# Mutating a helical minibinder against an SCP2 domain-containing protein

Target, an SCP2 domain-containing protein from Actinomycetes: MEYLSEEFFAEFSRRGRKLAEQPGLSLVVQYLITEVPDGRADVHYYFDVRDGRIEHAVLGDAPQPDISIATTFADNLRILVGELAASEAFMSGRLRPSGNMAKLTAMMPLVQSTGYQQLVATMRGLCAIPA

Starting binder, 72 residues: PLSLAELLERARRQIERALEEYGPDSLDFLRHQARPAFKEFAKRNDDVDFEEAEREGERIMRRLERELRRRR

Here is the predicted structure of the unmutated complex.
Amino acid sequence: MEYLSEEFFAEFSRRGRKLAEQPGLSLVVQYLITEVPDGRADVHYYFDVRDGRIEHAVLGDAPQPDISIATTFADNLRILVGELAASEAFMSGRLRPSGNMAKLTAMMPLVQSTGYQQLVATMRGLCAIPA
Amino acid sequence: PLSLAELLERARRQIERALEEYGPDSLDFLRHQARPAFKEFAKRNDDVDFEEAEREGERIMRRLERELRRRR
């Protein structure tokens, strides 16, 4: 499947609903992806996280996100393929967060969890990686 | 590839940007990311002393936190 396609987000959602429950970890995270190759438009998508599960991964804009994260297509892909850790990306300015920073802090154990890392690895295996 | 000095400089700029745009709550978030970030960096760079990188990052964080207190 193509990275960041509708099919990609449908599959991400299906698998995200199977993550381990973390009661109370609920937030909406907007992603803003710039510098998409071949002069293509920016990609916007969001995760609707409910009790530690990614209930929906949706192409487009959330009406009221708790957090927005800006990054480039290349850096977002490096994170998918395991070449860049999210913590490193935040500290180096490759992931630029805004909004409810306390909710972002609470989300980081989910992002670092074995379950989430396995989900990302599975999605990596299902994608044709762009050249 | 990033050197330790480049990573520390990017971290400093990211912290300053976050303080200017989003206030002190972003400092708390970035503080939580610092240790795992330098650990991952050291794993990929054999010539980097993780403990030295962590000490330098802590110095930067303390300096910026003092500046935040003065602005309050």

The site is a largely helical surface of the target, where F90, M91, M101, L104 and M108 form a hydrophobic patch bordered by S87, E88 and T105. Helix 2 of the starting binder covers the patch with F29, L30, Q33, A34 and A37, and its R44 forms a salt bridge with target E88. Helix 1 contributes R10, Q14 and Y22. Throughout, residues numbered 85 or higher belong to the target, and all others to the binder.

All structures and effects on binding are computed rather than measured. Each step mutates the baseline, the best design so far, and is compared with it.

## The hydrophobic patch and its rim

Step 1. When R10Y+R17A is applied, binding is predicted to weaken. Binder R10 lies against target S92, near the like-charged R94, while R17 has no stable contact. Removing that repulsion might seem helpful, but the variant cannot be placed reliably on the target, and the contacts do not explain the loss.

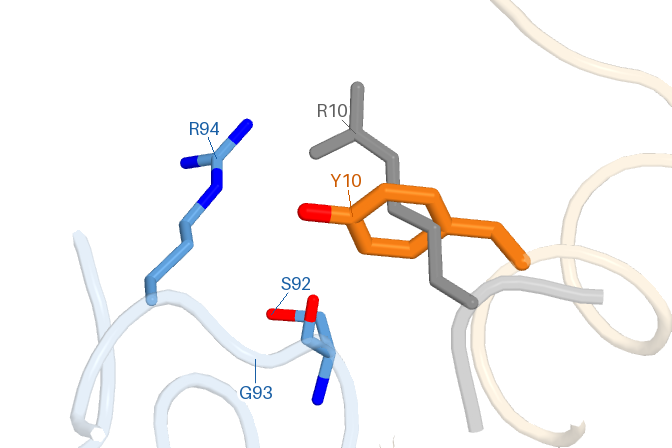
R10Y laid onto the earlier pose, with the old side chain in gray, the new one in orange and target S92, G93 and R94 in blue. Throughout, dashed lines are the polar contacts of just the one model drawn; the text goes by what most predictions agree on, which may be fewer bonds.

Step 2. L30P+P36L appears detrimental to predicted binding. In the baseline, L30 rests against target F90 and M91, and P36 against S87; the variant's position is uncertain. Proline lacks a backbone NH and may distort helix 2 at position 30, although its effect cannot be separated from that of P36L.

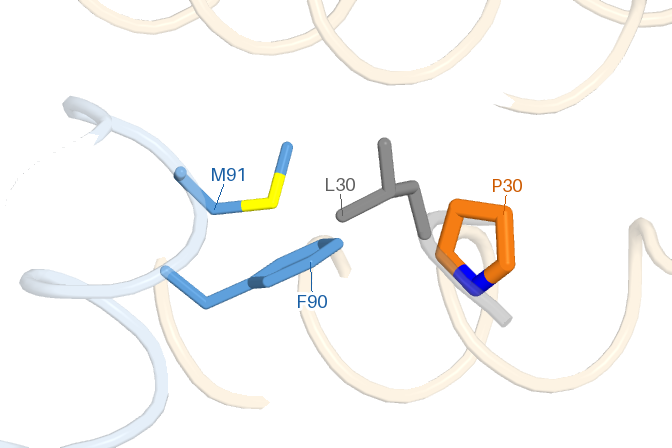
L30P beside target F90 and M91.

Step 3. For R10E+Q33R, the prediction is much lower affinity. Before mutation, R10 meets target S92 and Q33 sits among S87, M91 and M108; afterward, no dependable binding mode emerges. A charged arginine between methionines is plausibly costly, and any attraction between E10 and target R94 does not rescue the pair.

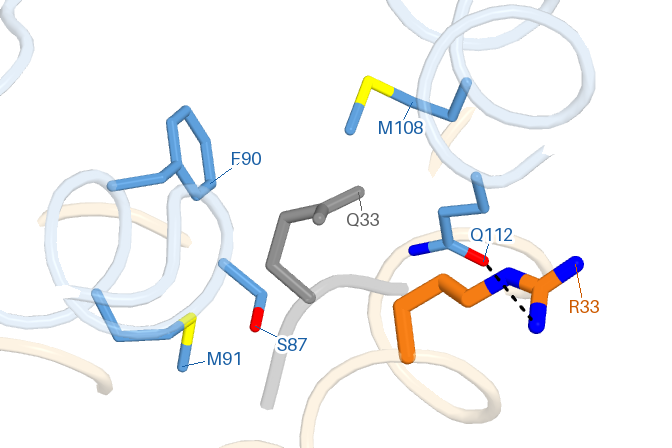
Q33R with target S87, F90, M91, M108 and Q112.

Step 4. With R10A+F29Y, the modelled interaction should weaken. Binder F29 is surrounded by target F90, M101, L104, T105 and M108, a mostly nonpolar pocket where a tyrosine hydroxyl may lack a partner. This reading is tentative, because the variant has no reliable placement and also gives up the R10 side chain next to S92.

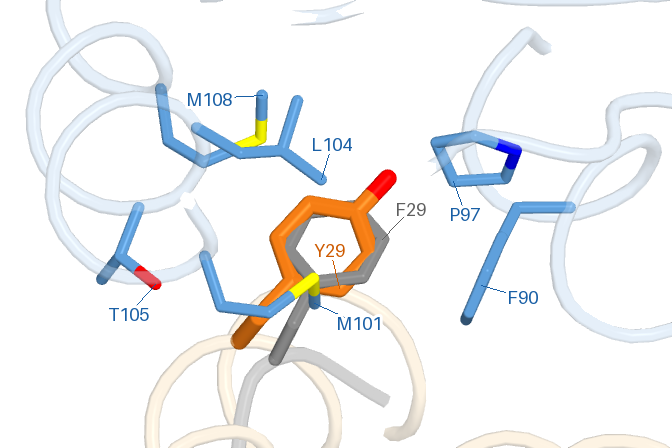
F29Y among target F90, P97, M101, L104, T105 and M108.

## Helix 1 and the target backbone

Step 5. A18R+F50L appears beneficial to computed binding, and the variant replaces the starting design as the baseline. Where A18 has no stable contact, R18 reaches target M91 and G93 and hydrogen-bonds to the M91 backbone. Position 50, in helix 3, makes no steady contact either way.

The binder also shifts: R10 leaves S92 and R94, while Y22 trades S98 for R96 and hydrogen bonds to the F90 and L95 backbones. Arginine, a long hydrogen-bond donor, is the more obvious contributor, but L50 could act through the binder's fold.

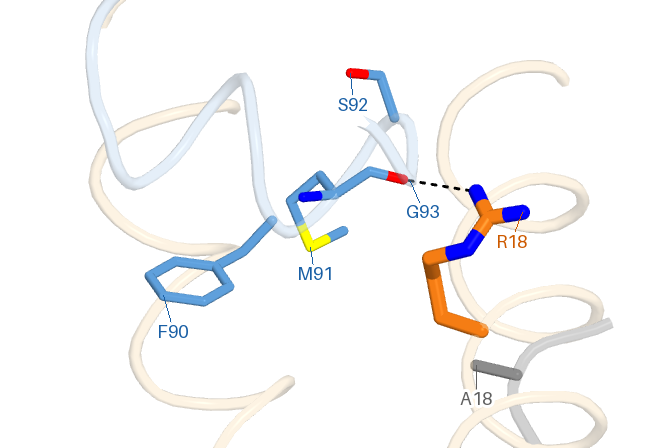
A18R near target F90, M91, S92 and G93, with the old binder laid onto the new pose.

## The pocket around target M101 and T105

Step 6. For I15S+F29W, predicted affinity stays about the same, so neither mutation is kept. W29 retains most of the pocket, exchanges M108 for P97 and forms a hydrogen bond from its backbone to T105. The smaller S15 only grazes M91, which I15 contacts, and Y22 loses its backbone hydrogen bonds. The pocket seems to accept a larger ring, with gains and losses perhaps cancelling.

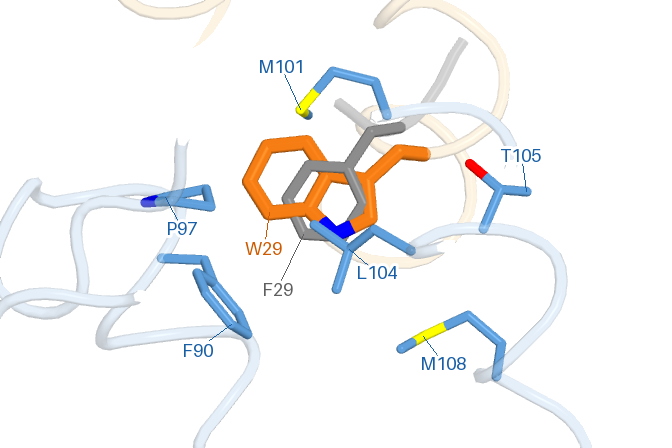
F29W among target F90, P97, M101, L104, T105 and M108.

Step 7. When D28A+F29A is applied, binding is expected to weaken. A28 settles more closely against target T105, and A29 still meets L104 and T105, but it cannot reach F90, M101 or M108. Y22 also loses its hydrogen bonds. New contacts from binder D25 and L30 apparently do not make up for the space the ring vacates.

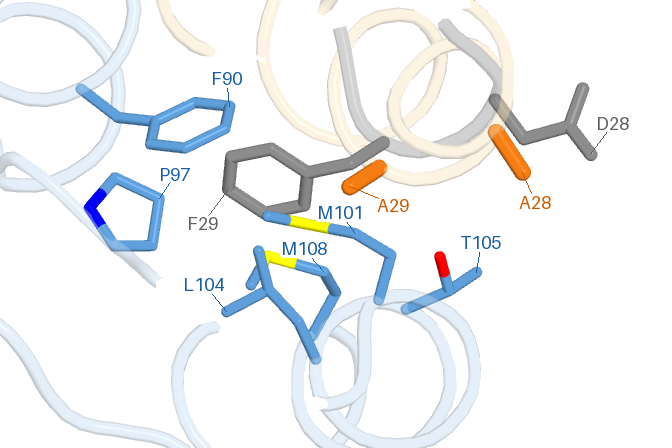
D28A+F29A with target F90, P97, M101, L104, T105 and M108.

Step 8. D25E+L30R appears strongly detrimental to modelled binding. In the baseline, D25 only brushes target M101, as L30 does M91, yet the variant has no well-defined position. D25E preserves the charge, so the likelier cause is a bulky, charged arginine beside the hydrophobic patch.

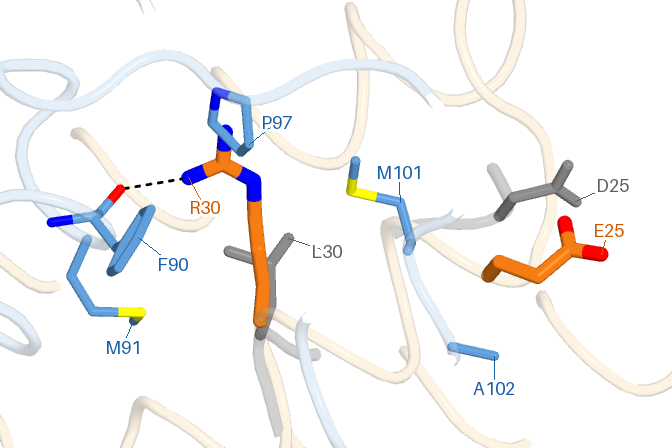
D25E+L30R with target F90, M91, P97, M101 and A102.

Step 9. For S26A+R44Q, computed affinity is essentially unchanged, and the baseline stands. A26 contacts target M101 as serine does, suggesting that the hydroxyl is dispensable. Q44 gives up the salt bridge to E88, and Y22 loses its backbone hydrogen bonds. These polar links may add little, possibly because water competes for them.

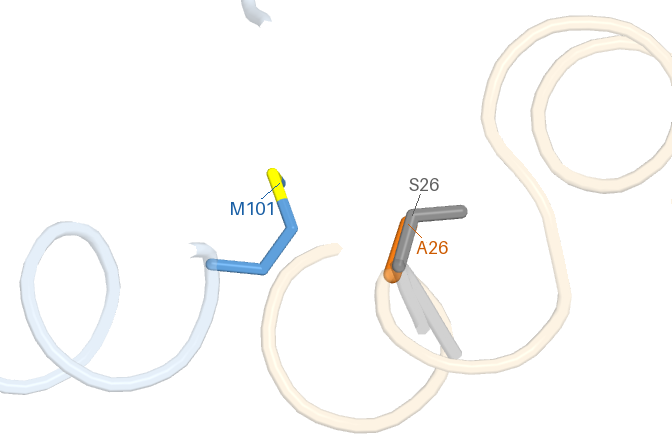
S26A beside target M101.

Step 10. With Y22A+F29I, predicted binding should weaken sharply. The pair removes the Y22 ring from target R96 and P97, along with its hydrogen bonds, and the F29 ring from the pocket. The resulting complex is too uncertain to read. Isoleucine is hydrophobic but shorter and branched, so it may fill the pocket poorly, although either mutation could dominate.

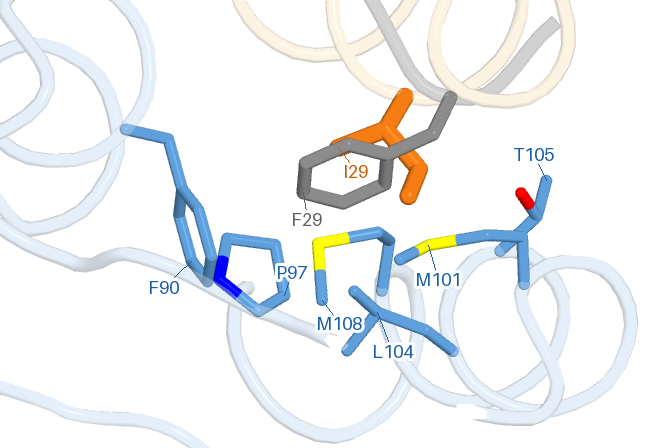
F29I among target F90, P97, M101, L104, T105 and M108.

## Helix 2 between target S87 and M108

Step 11. H32I+P36D appears beneficial to predicted binding, and both mutations enter the baseline. H32 lies against target T105, whereas I32 meets M108, a good match of nonpolar side chains. D36 keeps proline's contact with S87 and offers a hydrogen-bond acceptor to its hydroxyl. Either change could account for the gain, which comes although Q33 loses M108 and Y22 loses R96 and its bond to F90.

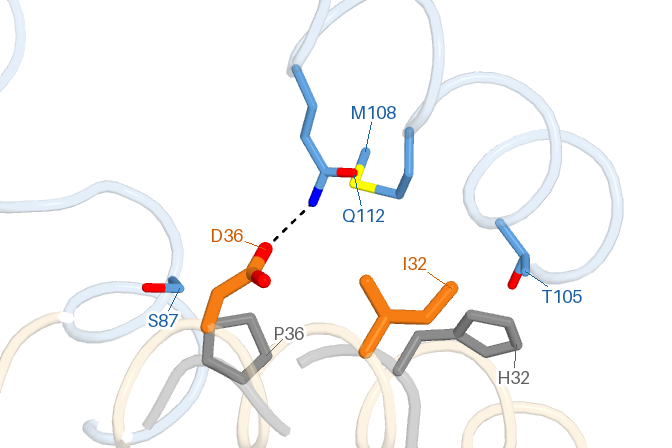
H32I+P36D with target S87, T105, M108 and Q112.

Step 12. For Q33M+F41L, the prediction is higher affinity, and both are carried forward. M33 keeps glutamine's contacts with target S87, F90 and M91 and regains M108. Binder R18 and Y22 now lean against F90, and Y22 hydrogen-bonds to the P97 backbone. A flexible, nonpolar side chain probably suits this methionine-rich surface better than an amide. Position 41 only skims E88 before and after, but an indirect contribution remains possible.

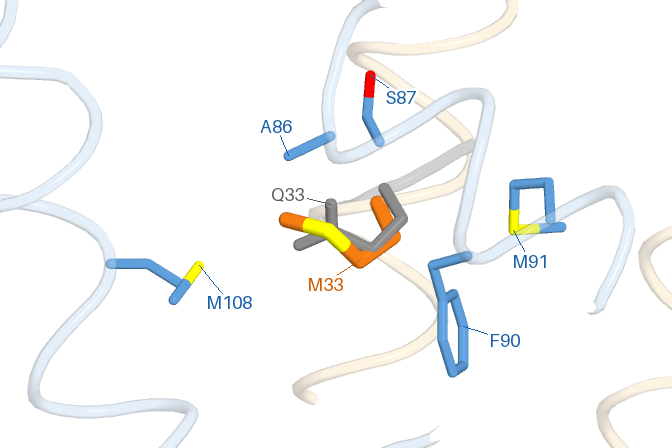
Q33M with target A86, S87, F90, M91 and M108.

## The surface around target F90, M91 and P97

Step 13. When E21K+Y22S is applied, the computed interaction should weaken. Y22 spans target F90, P97 and M101, while S22 holds none of these contacts and loses the bond to P97. Position 21 has no stable contact in either design. The loss therefore probably reflects the missing ring, which supplies both surface and reach.

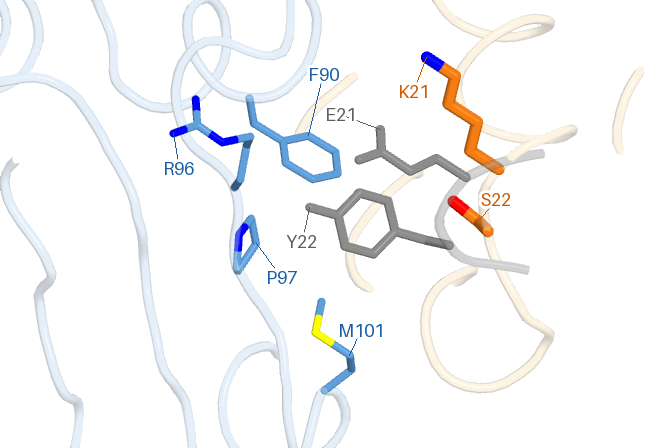
E21K+Y22S with target F90, R96, P97 and M101.

Step 14. R18V+A37K appears detrimental to modelled binding. V18 still touches target F90 and M91 but lacks arginine's hydrogen bond to the M91 backbone. K37 forms a salt bridge with E88, while the one from R44 disappears, as does alanine's close fit against S87 and M91. The new charge pair seems merely to replace an old one at the cost of other contacts.

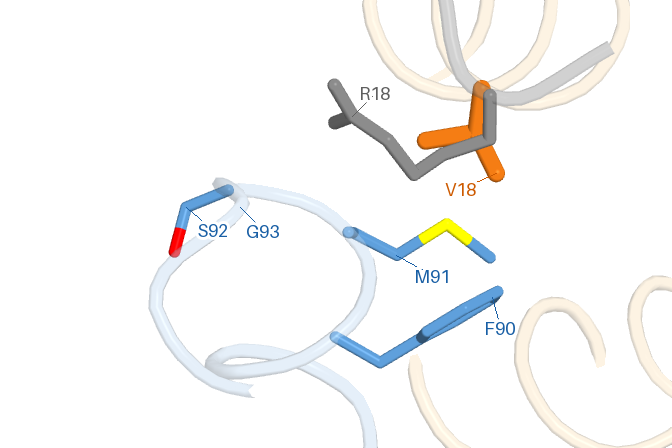
R18V beside target F90, M91, S92 and G93.

Step 15. For Y22I+F29N, expected affinity falls steeply. I22 meets target T105 instead of F90, P97 and M101. N29 leaves the hydrophobic pocket, bonding to the T105 backbone and touching P109. Binder S26 gains T105 and M33 gains Q112, suggesting that without both rings the binder slides toward the edge of the patch.

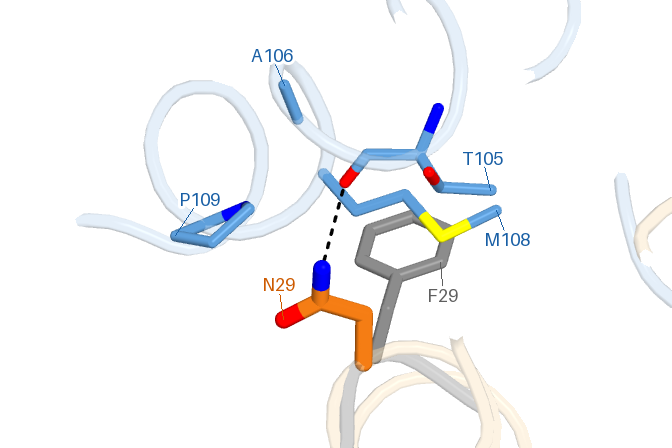
F29N near target T105, A106, M108 and P109, with the old binder laid onto the new pose.

Step 16. With A34L, binding is predicted to strengthen, and the mutation is kept. L34 has less contact with target M91 than alanine does, so direct contact does not explain the gain. Binder L30 moves from M91 to F90 and E40 gains A85, while Y22 loses M101 and F29 no longer rests against T105. Leucine may act by adjusting how the binder's helices sit.

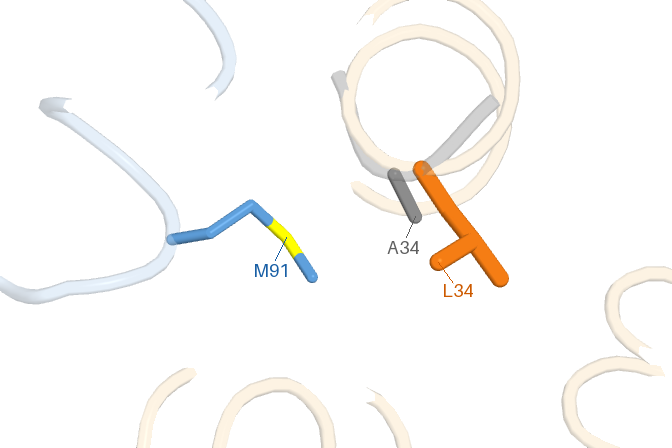
A34L beside target M91.

## The interface as a whole

The best design carries A18R+H32I+Q33M+A34L+P36D+F41L+F50L. It is predicted to bind far better than the starting design, and its interface is modelled with confidence.

Final binder: PLSLAELLERARRQIERRLEEYGPDSLDFLRIMLRDAFKELAKRNDDVDLEEAEREGERIMRRLERELRRRR

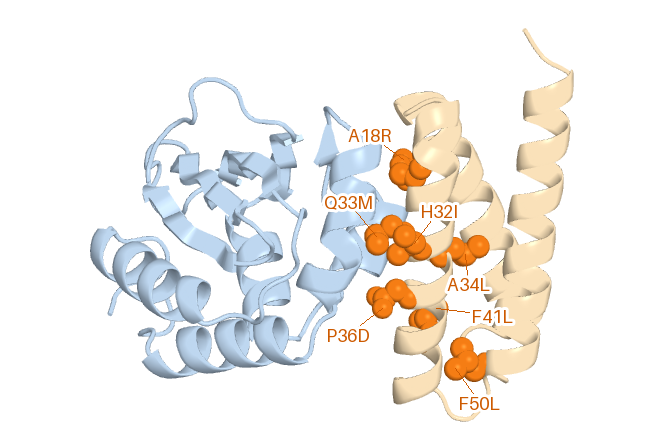
The final complex, with the target in pale blue, the binder in pale orange and side chains that differ from the start as orange spheres.

The predictions favor nonpolar cover for target F90, M91, M101, L104 and M108. At its center is an aromatic ring at binder position 29, where phenylalanine serves and tryptophan seems tolerated, supported by I15, L30, I32 and M33. Leucine is preferred to alanine at 34. That is the only gain traced to a single mutation; the other preferences are inferred from pairs.

Around this core, the predictions favor side chains that both lie against the target and hydrogen-bond to its backbone, namely arginine at 18 and tyrosine at 22. Target S87 suits aspartate at 36, which hydrogen-bonds to it in the final complex, and a small residue at 37. The salt bridge from R44 to E88 seems optional. The changes to avoid are small or nonaromatic residues at 22 and 29, proline at 30, positive charge at 30, 33 or 37 and, less certainly, tyrosine at 29.